# Reading a nanobody interface, edit by edit

The target is an AAA domain-containing protein from Actinomycetes.

Target sequence: MITIVSGIPGAGKTTVSRLLADGWPRSVHLEGDRIGAEFIVRGLLQPGDEPVEESEAQLVLRRRNTALLADSFGSAGFEVVVDDVILWPGGLRLYLDLLPSRPIRFVVLAPQLDVVAQRDAGRSKHVFEQWRHLNDQLLRWTDQPGLRLDTSGLNAETTVRIIRQRWDEALIAS

Starting nanobody, numbered sequentially along the chain: QVQLQESGGGLVQAGGSLRLSCAASGSISSFLYYGWYRQAPGKQREFVAISAGGFTKEAGSVKGRFTISRDNAKNTVYLQMNSLEPEDTAVYYCNVNDREDSYWGQGTQVTVSA

Modelled complex:
């Protein structure tokens, strides 16, 4: 089984994903943004860095490698939780096209932006404007499949409980 | 604003070949991910071939027969379809993605007769 947990940076994806995975006896948590950073020794580029063609190629490569790992662990009988920033239809489609494993569940953590900003007080103005841009991208995705949760008033444990209670709503491919 | 125009569809006999083209107009700063999808009558749209960051993948049903490619100078994506079978009959759609948006063409009909 594959569960994909998305949201903007600071939405709590990593914590929620870890706790969700901890609910199964054989489970894996894959942090999508760590796949590139953990392996590329030289020449690592972040999304948006110059040259743009290379930074975008690395983003795609990271997602492809994350999908390959998720499929491998899933095929071995592990419950797999992937976290990544997936805020528009094309981002999700890339995962769906790359992942042969089924079923796939999709959950978006969507706390209000001011709550996210308060959780990470001291962030630069530049970082906050980037998060605003990403949040606006998510808000434009009005037909997002799966489960979307406003987690503004929720801790991670409560969020996981709600995800489990609404488990069937998260199913996007079987 | 990006607009996609597919061309090259039509009627072909089984065993024949077609080359689909998808010309992108407007400003595309980069191609993060692009591909071809198809929809047969009464069926869901399905993946045919994709290219993402230099990696290509074809659906199992078309592997070895269909090839995706791109001409950057012309901002055009291609699907070369060889050894066509009646089961390949569908509307074929081009899809192009950048980091913020996903663009679709209106589709081109491919009909393969026995």
């Amino acid at each position: 089984m594959i569960t994909i947990v998305s949201g903007i940076p600071g939405a709590g994806k990593t914590t929620v994903s870890r706790l969700l995975a901890d609910g199964w006896p054989r489970s894996v948590h894959l942090e999508g943004d760590r796949i590139g950073a953990e392996f590329i020794v030289r020449g690592l580029l972040q999304p948006g860095d110059e040259p743009v063609e290379e930074s975008e190629a690395q983003l795609v490569l990271r997602r492809r490698n994350t999908a390959l790992l998720a499929d491998s662990f899933g095929s071995a009988g592990f419950e797999v939780v992937v976290d990544d920033v997936i805020l528009w239809p094309g981002g999700l489609r890339l995962y769906l096209d790359l992942l042969p494993s089924r079923p796939i569940r999709f959950v978006v953590l969507a706390p209000q932006l001011d709550v996210v900003a308060q959780r990470d007080a001291g962030r630069s103005k530049h970082v906050f404007e980037q998060w605003r841009h990403l949040n606006d991208q998510l808000l434009r995705w009005t037909d997002q499949p799966g489960l979307r949760l406003d987690t503004s008033g929720l801790n991670a444990e409560t969020t996981v409980r709600i995800i489990r209670q609404r488990w069937d709503e998260a199913l996007i491919a079987s | 604003q990006v607009q996609l125009q597919e061309s090259g569809g039509g009627l072909v006999q089984a065993g024949g070949s077609l080359r689909l083209s998808c010309a992108a107009s407007g400003s595309i700063s980069s191609f993060l991910y692009y591909g071809w999808y198809r929809q047969a009558p009464g069926k869901q749209r399905e993946f045919v071939a994709i290219s993402a960051g230099g990696f290509t993948k074809e659906a199992g049903s078309v592997k070895g027969r269909f090839t995706i490619s791109r001409d950057n100078a012309k901002n055009t994506v291609y699907l070369q379809m060889n050894s066509l079978e009646p089961e390949d009959t569908a509307v074929y759609y081009c899809n192009v993605n950048d980091r913020e948006d996903s663009y679709w063409g209106q589709g081109t009909q491919v009909t393969v007769s026995a």

All structures and binding effects here are computed predictions, not measurements.

## G53N and F55R

In the binder's CDR2, G53 grazes target V60 and F55 rests against target R64. Is the G53N/F55R candidate predicted to bind less well than the starting design?

Result: Yes, far less well. No reliable pose emerges. Arginine may repel target R64, or asparagine may crowd V60. The starting design stays.

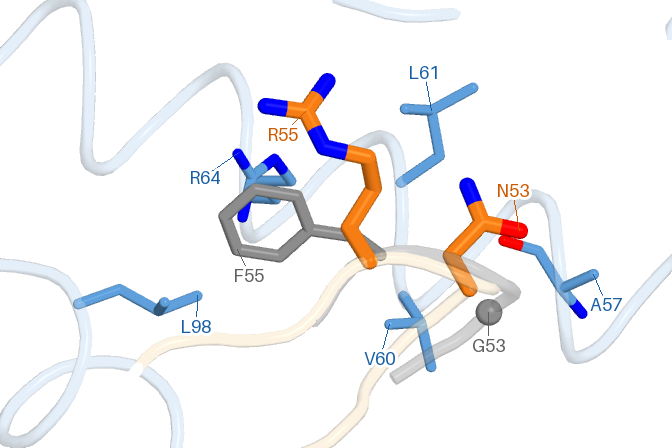
F55R and G53N near target V60 and R64, with old side chains gray, new ones orange and target residues blue. In every panel, a dashed line is a polar contact in that particular model; the description keeps to bonds found in a majority of the models.

## Y33K

The binder's CDR1 residue Y33 packs against target R93 and L94 and hydrogen-bonds to target D97. Is Y33K predicted to strengthen or weaken binding?

Result: To weaken it greatly. The model cannot place this candidate confidently. Lysine probably sits poorly beside greasy L94 and positive R93.

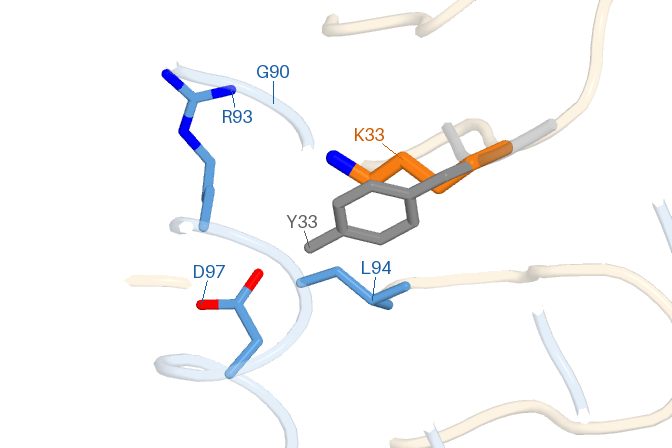
Y33K, laid onto the earlier pose, with target R93, L94 and D97.

## E100L

In CDR3, binder E100 hydrogen-bonds to target H133 and, through its backbone, to target Q137. With E100L, is the binder expected to become less sticky?

Result: Yes, less sticky, and its pose is uncertain. Leucine cannot keep the bond to H133 and may offer little in exchange.

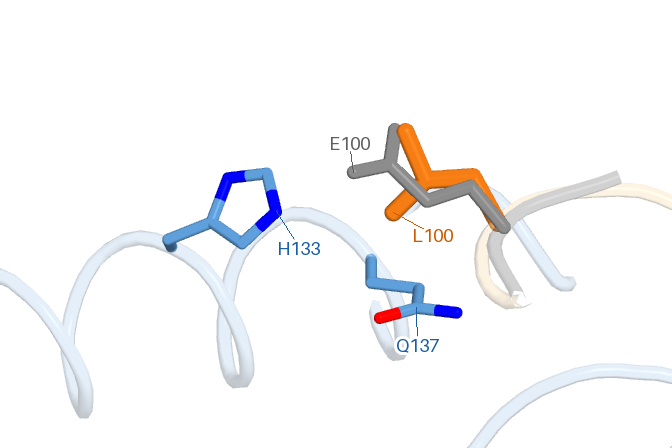
E100L beside target H133 and Q137.

## S30R and K57R

Binder S30, in CDR1, hydrogen-bonds to target E56, while K57, in CDR2, bonds to the backbone of target D97. Do S30R and K57R make a better or a worse predicted binder?

Result: Neither; it stays comparable. Binder R57 keeps the backbone bond, but R30 only brushes E56. Binder Y33 trades target R93 and D97 for G90. Gains and losses may cancel, and neither edit is kept.

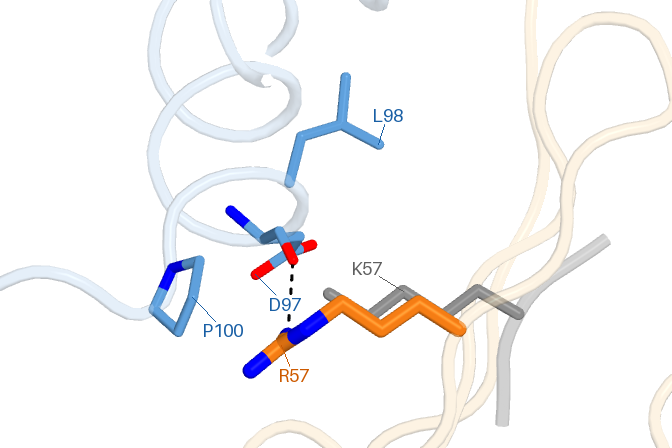
K57R with target D97, L98 and P100.

## L32H

Binder L32, in CDR1, lies against E56, L59 and V60 on a target helix. How does L32H fare against the starting design in the prediction?

Result: It fares better and becomes the best design so far. Histidine still packs against L59 and V60 and hydrogen-bonds to E56, which binder S30 lets go. A ring with polar nitrogens probably suits this partly greasy, partly acidic patch.

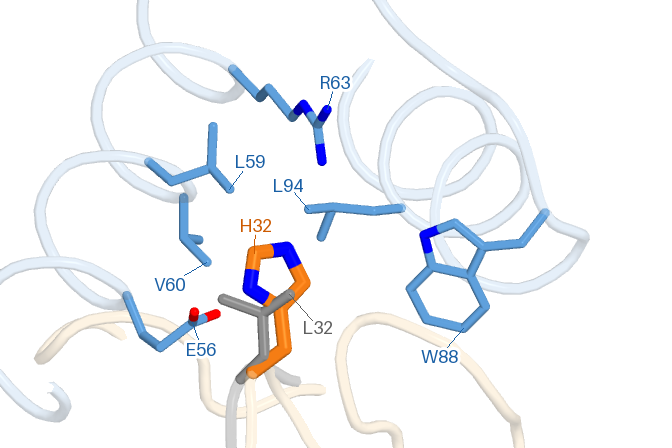
L32H among target E56, L59 and V60.

## G53P and K57Y

Binder G53 now skims target A57 and V60, and K57 hydrogen-bonds to the backbone of target D97 and L98. After G53P and K57Y, how well is the binder expected to bind?

Result: Probably far less well than before, with no dependable pose. Proline may distort CDR2, and tyrosine may be unable to replace lysine's bonds.

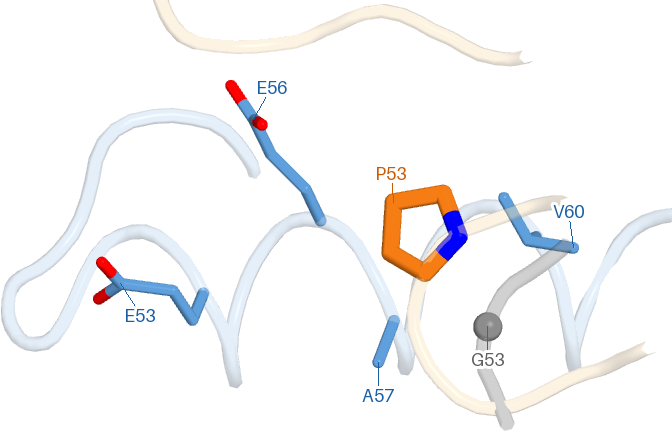
G53P facing target A57 and V60.

## K57Y and D98T

Binder K57 holds those same backbone bonds, and D98, in CDR3, just reaches target W88. Is the K57Y/D98T candidate predicted to bind less well than the best design so far?

Result: Yes, far less well. Binder Y57 packs against target L98 without hydrogen bonds, F55 loses L98, and T98 remains marginal. Tyrosine at 57 is suspect in both candidates carrying it, but is never tested alone.

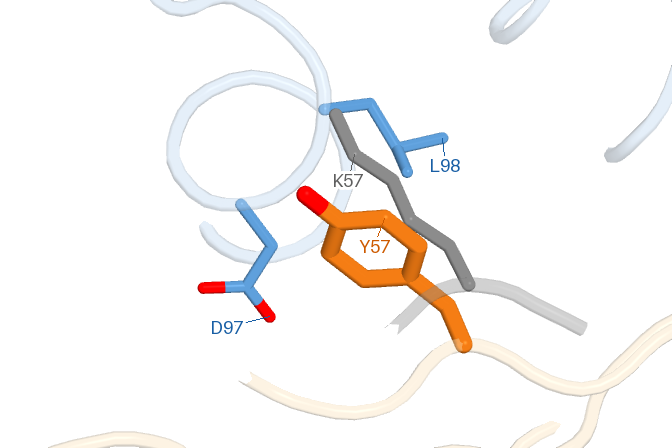
K57Y beside target D97 and L98.

## Y33V and E100P

Binder Y33 packs against target G90 and L94 and bonds to G90's backbone, while E100 bonds to target H133. Are Y33V and E100P predicted to strengthen or weaken binding?

Result: To strengthen it, so both join L32H in the best design so far. Binder V33 only grazes target V60, and P100 lightly meets W88 and Q137. Binder F31 gains target E53, E56 and A57, although K57 loses its bond to D97. Valine may let CDR1 resettle, or proline may stiffen CDR3; neither can take sole credit.

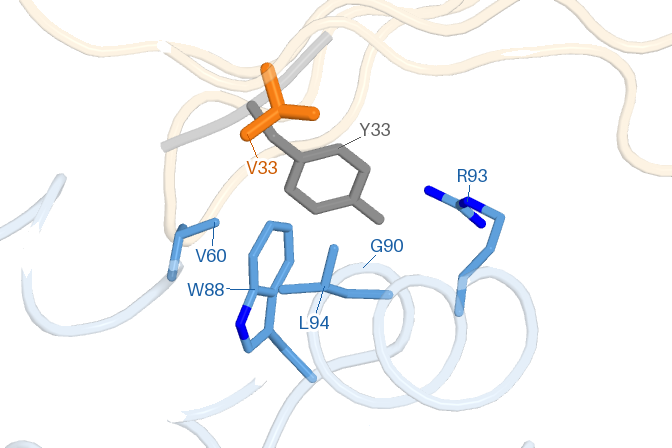
Y33V with target V60, G90 and L94.

## D101Y

Binder D101, in CDR3, makes only glancing contact with target W88. With D101Y, is the binder expected to become less sticky?

Result: Yes, much less sticky, with no trustworthy pose. So faint a contact does not explain the loss; aspartate may help shape the loop.

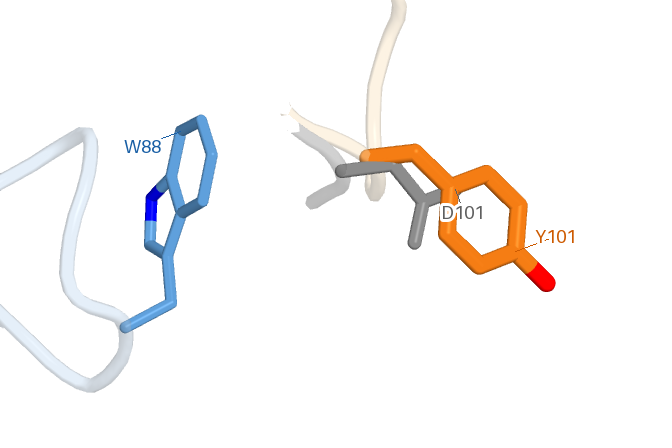
D101Y, laid onto the earlier pose, near target W88.

## R99L

Binder R99, in CDR3, forms a salt bridge with target E56 and packs against L59 and W88. Does R99L make a better or a worse predicted binder?

Result: A far worse one, which cannot be placed reliably. Leucine supplies a greasy surface but no charge, so losing the salt bridge is the likely cost.

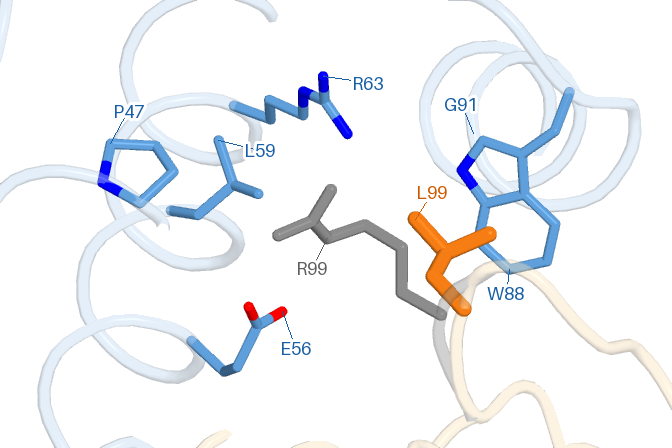
R99L, laid onto the earlier pose, with target E56, L59 and W88.

## S30G and N97F

Binder S30 now rests on target E53. Binder N97, in CDR3, packs against target W88 and hydrogen-bonds to R93 and the backbone of G90. How does S30G/N97F fare in the prediction?

Result: Far worse than the best design so far, and its pose is unresolved. Phenylalanine may be too bulky here, or glycine may loosen CDR1.

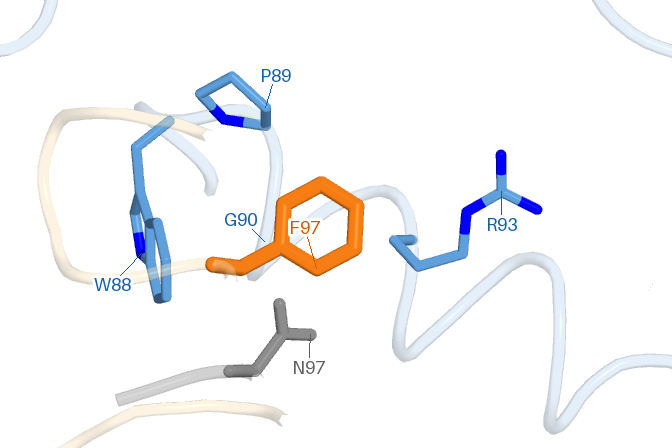
N97F near target W88, G90 and R93.

## S30N

Binder S30 again starts against target E53. After S30N alone, how well is the binder expected to bind?

Result: Probably far less well than before. Asparagine scarcely reaches E53. That small change hardly explains the drop, especially since arginine was tolerated here in an earlier pair.

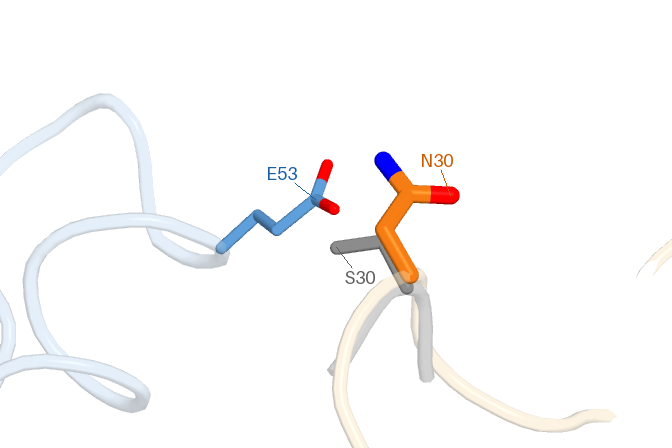
S30N beside target E53.

## K57R and N97L

Binder K57 now only packs against target D97 and L98, while N97 holds target W88, G90 and R93. Is K57R/N97L predicted to bind less well than the best design so far?

Result: No, it binds better in the model, and both edits are kept. Binder R57 bonds to the backbone of target D97 and packs against target P100. Binder L97 lies on G90, giving up asparagine's hydrogen bonds. Binder H32 gains target E56, A57 and a bond to E53's backbone, as S30 and F31 lose contacts there. Arginine's reach may help, but K57R brought no gain alongside S30R, so leucine or the changed background may matter too.

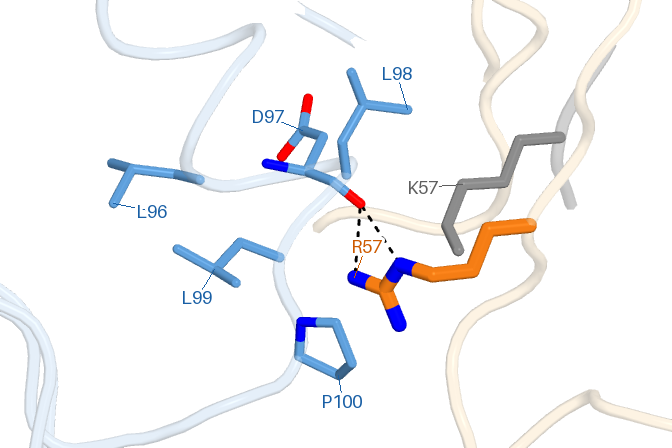
K57R with target D97, L98 and P100.

## F55M and R99N

Binder F55 packs against target R64, L68 and L98. Binder R99 pairs with target E56 and lies on L59 and W88, close to the like-charged R63. Are F55M and R99N predicted to strengthen or weaken binding?

Result: To weaken it greatly. Methionine meets L61 and R64 but leaves L68 and L98. Asparagine keeps W88 and hydrogen-bonds to E56, without the salt bridge or L59. Those losses probably outweigh any relief from R63.

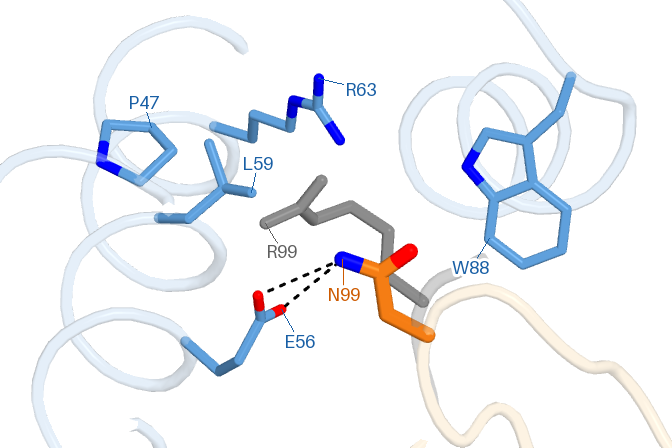
R99N among target E56, L59, R63 and W88.

## A52Q and R99K

Binder A52, in CDR2, sits against target L98, and R99 bridges to target E56. With A52Q and R99K, is the binder expected to become less sticky?

Result: Yes, much less sticky, and no convincing pose appears. Lysine keeps the charge but lacks arginine's flat tip, which may matter beside target W88. Glutamine could equally be crowding L98.

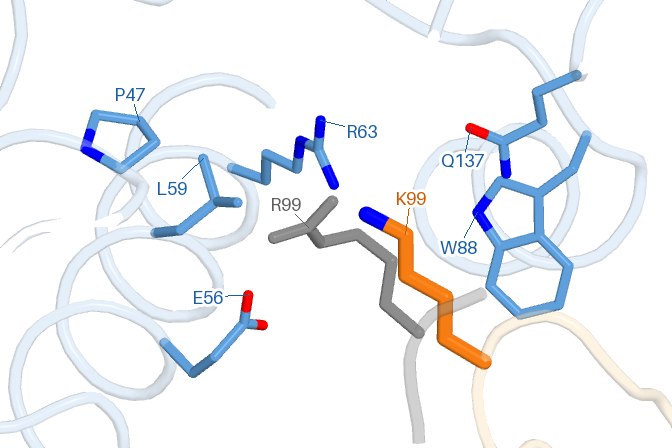
R99K near target E56, L59 and W88.

## P100L

Binder P100 only brushes target W88 and Q137. Does P100L make a better or a worse predicted binder?

Result: A worse one. Leucine packs against both residues, yet binder H32 loses target E53, E56 and A57 while S30 and F31 move in. Proline's restraint on the loop may be worth more than extra contact.

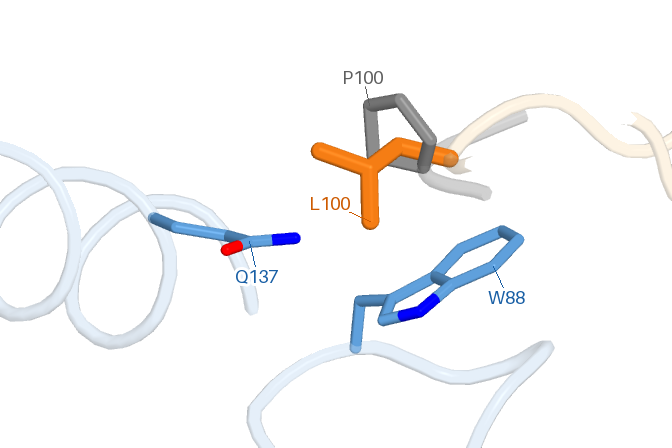
P100L beside target W88 and Q137.

## S30D and L97G

Binder S30 lightly touches target E53, and L97 lies on target G90. How does S30D/L97G fare in the prediction?

Result: Far worse than the best design so far. Binder D30 grazes target E56, and G97 holds no lasting contact. New contacts elsewhere with target V60, R64 and W88 do not compensate. Aspartate may be repelled by the acidic helix, and glycine may leave a gap.

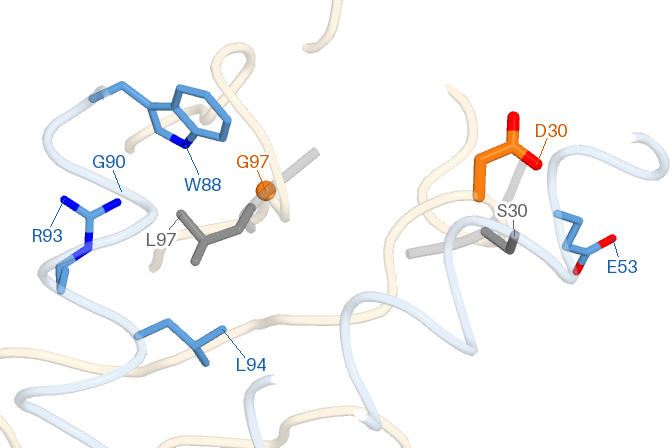
L97G and S30D with target E53, W88 and G90.

## The best design and what this target wants

The best design carries L32H, Y33V, K57R, N97L and E100P. It is predicted to bind far better than the starting nanobody, with a confidently modelled interface.

Final sequence: QVQLQESGGGLVQAGGSLRLSCAASGSISSFHVYGWYRQAPGKQREFVAISAGGFTREAGSVKGRFTISRDNAKNTVYLQMNSLEPEDTAVYYCNVLDRPDSYWGQGTQVTVSA

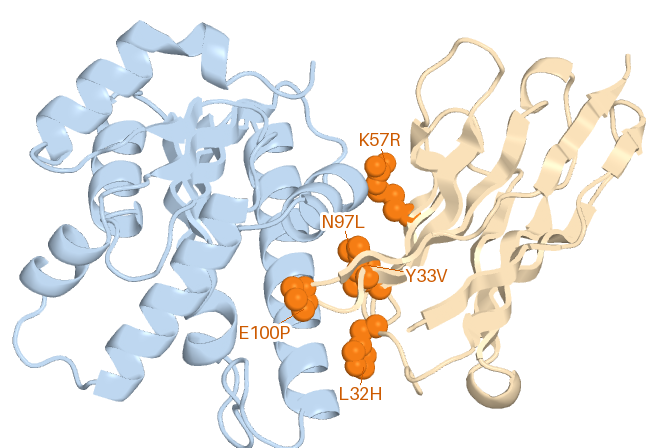
The final complex, with the target pale blue, the binder pale orange and the changed side chains as orange spheres.

Along the target helix bearing E53, E56 and V60, the predictions favor side chains that both pack and make polar bonds. Histidine at binder position 32 is the only gain isolated to a single edit. Arginine at 99 pairs with target E56 and covers L59 and W88, and every candidate replacing it fares much worse.

Around target G90, L94 and L98, the predictions favor nonpolar binder residues: V33, I50, A52, L97, and F55, which also reaches R64 and L68. Target D97 takes a hydrogen bond from binder framework Y37, packing from F47 and a backbone bond from R57. Target R93 bonds to binder N95 and S102. Valine at 33, arginine at 57, leucine at 97 and proline at 100 all arrive in pairs, so their individual shares are uncertain.

The predictions also favor keeping binder S30, G53 and D101, and avoiding lysine at 33 and leucine at 99 or 100. Tyrosine at 57, glutamine at 52, and phenylalanine or glycine at 97 look risky, though each appears only alongside another edit.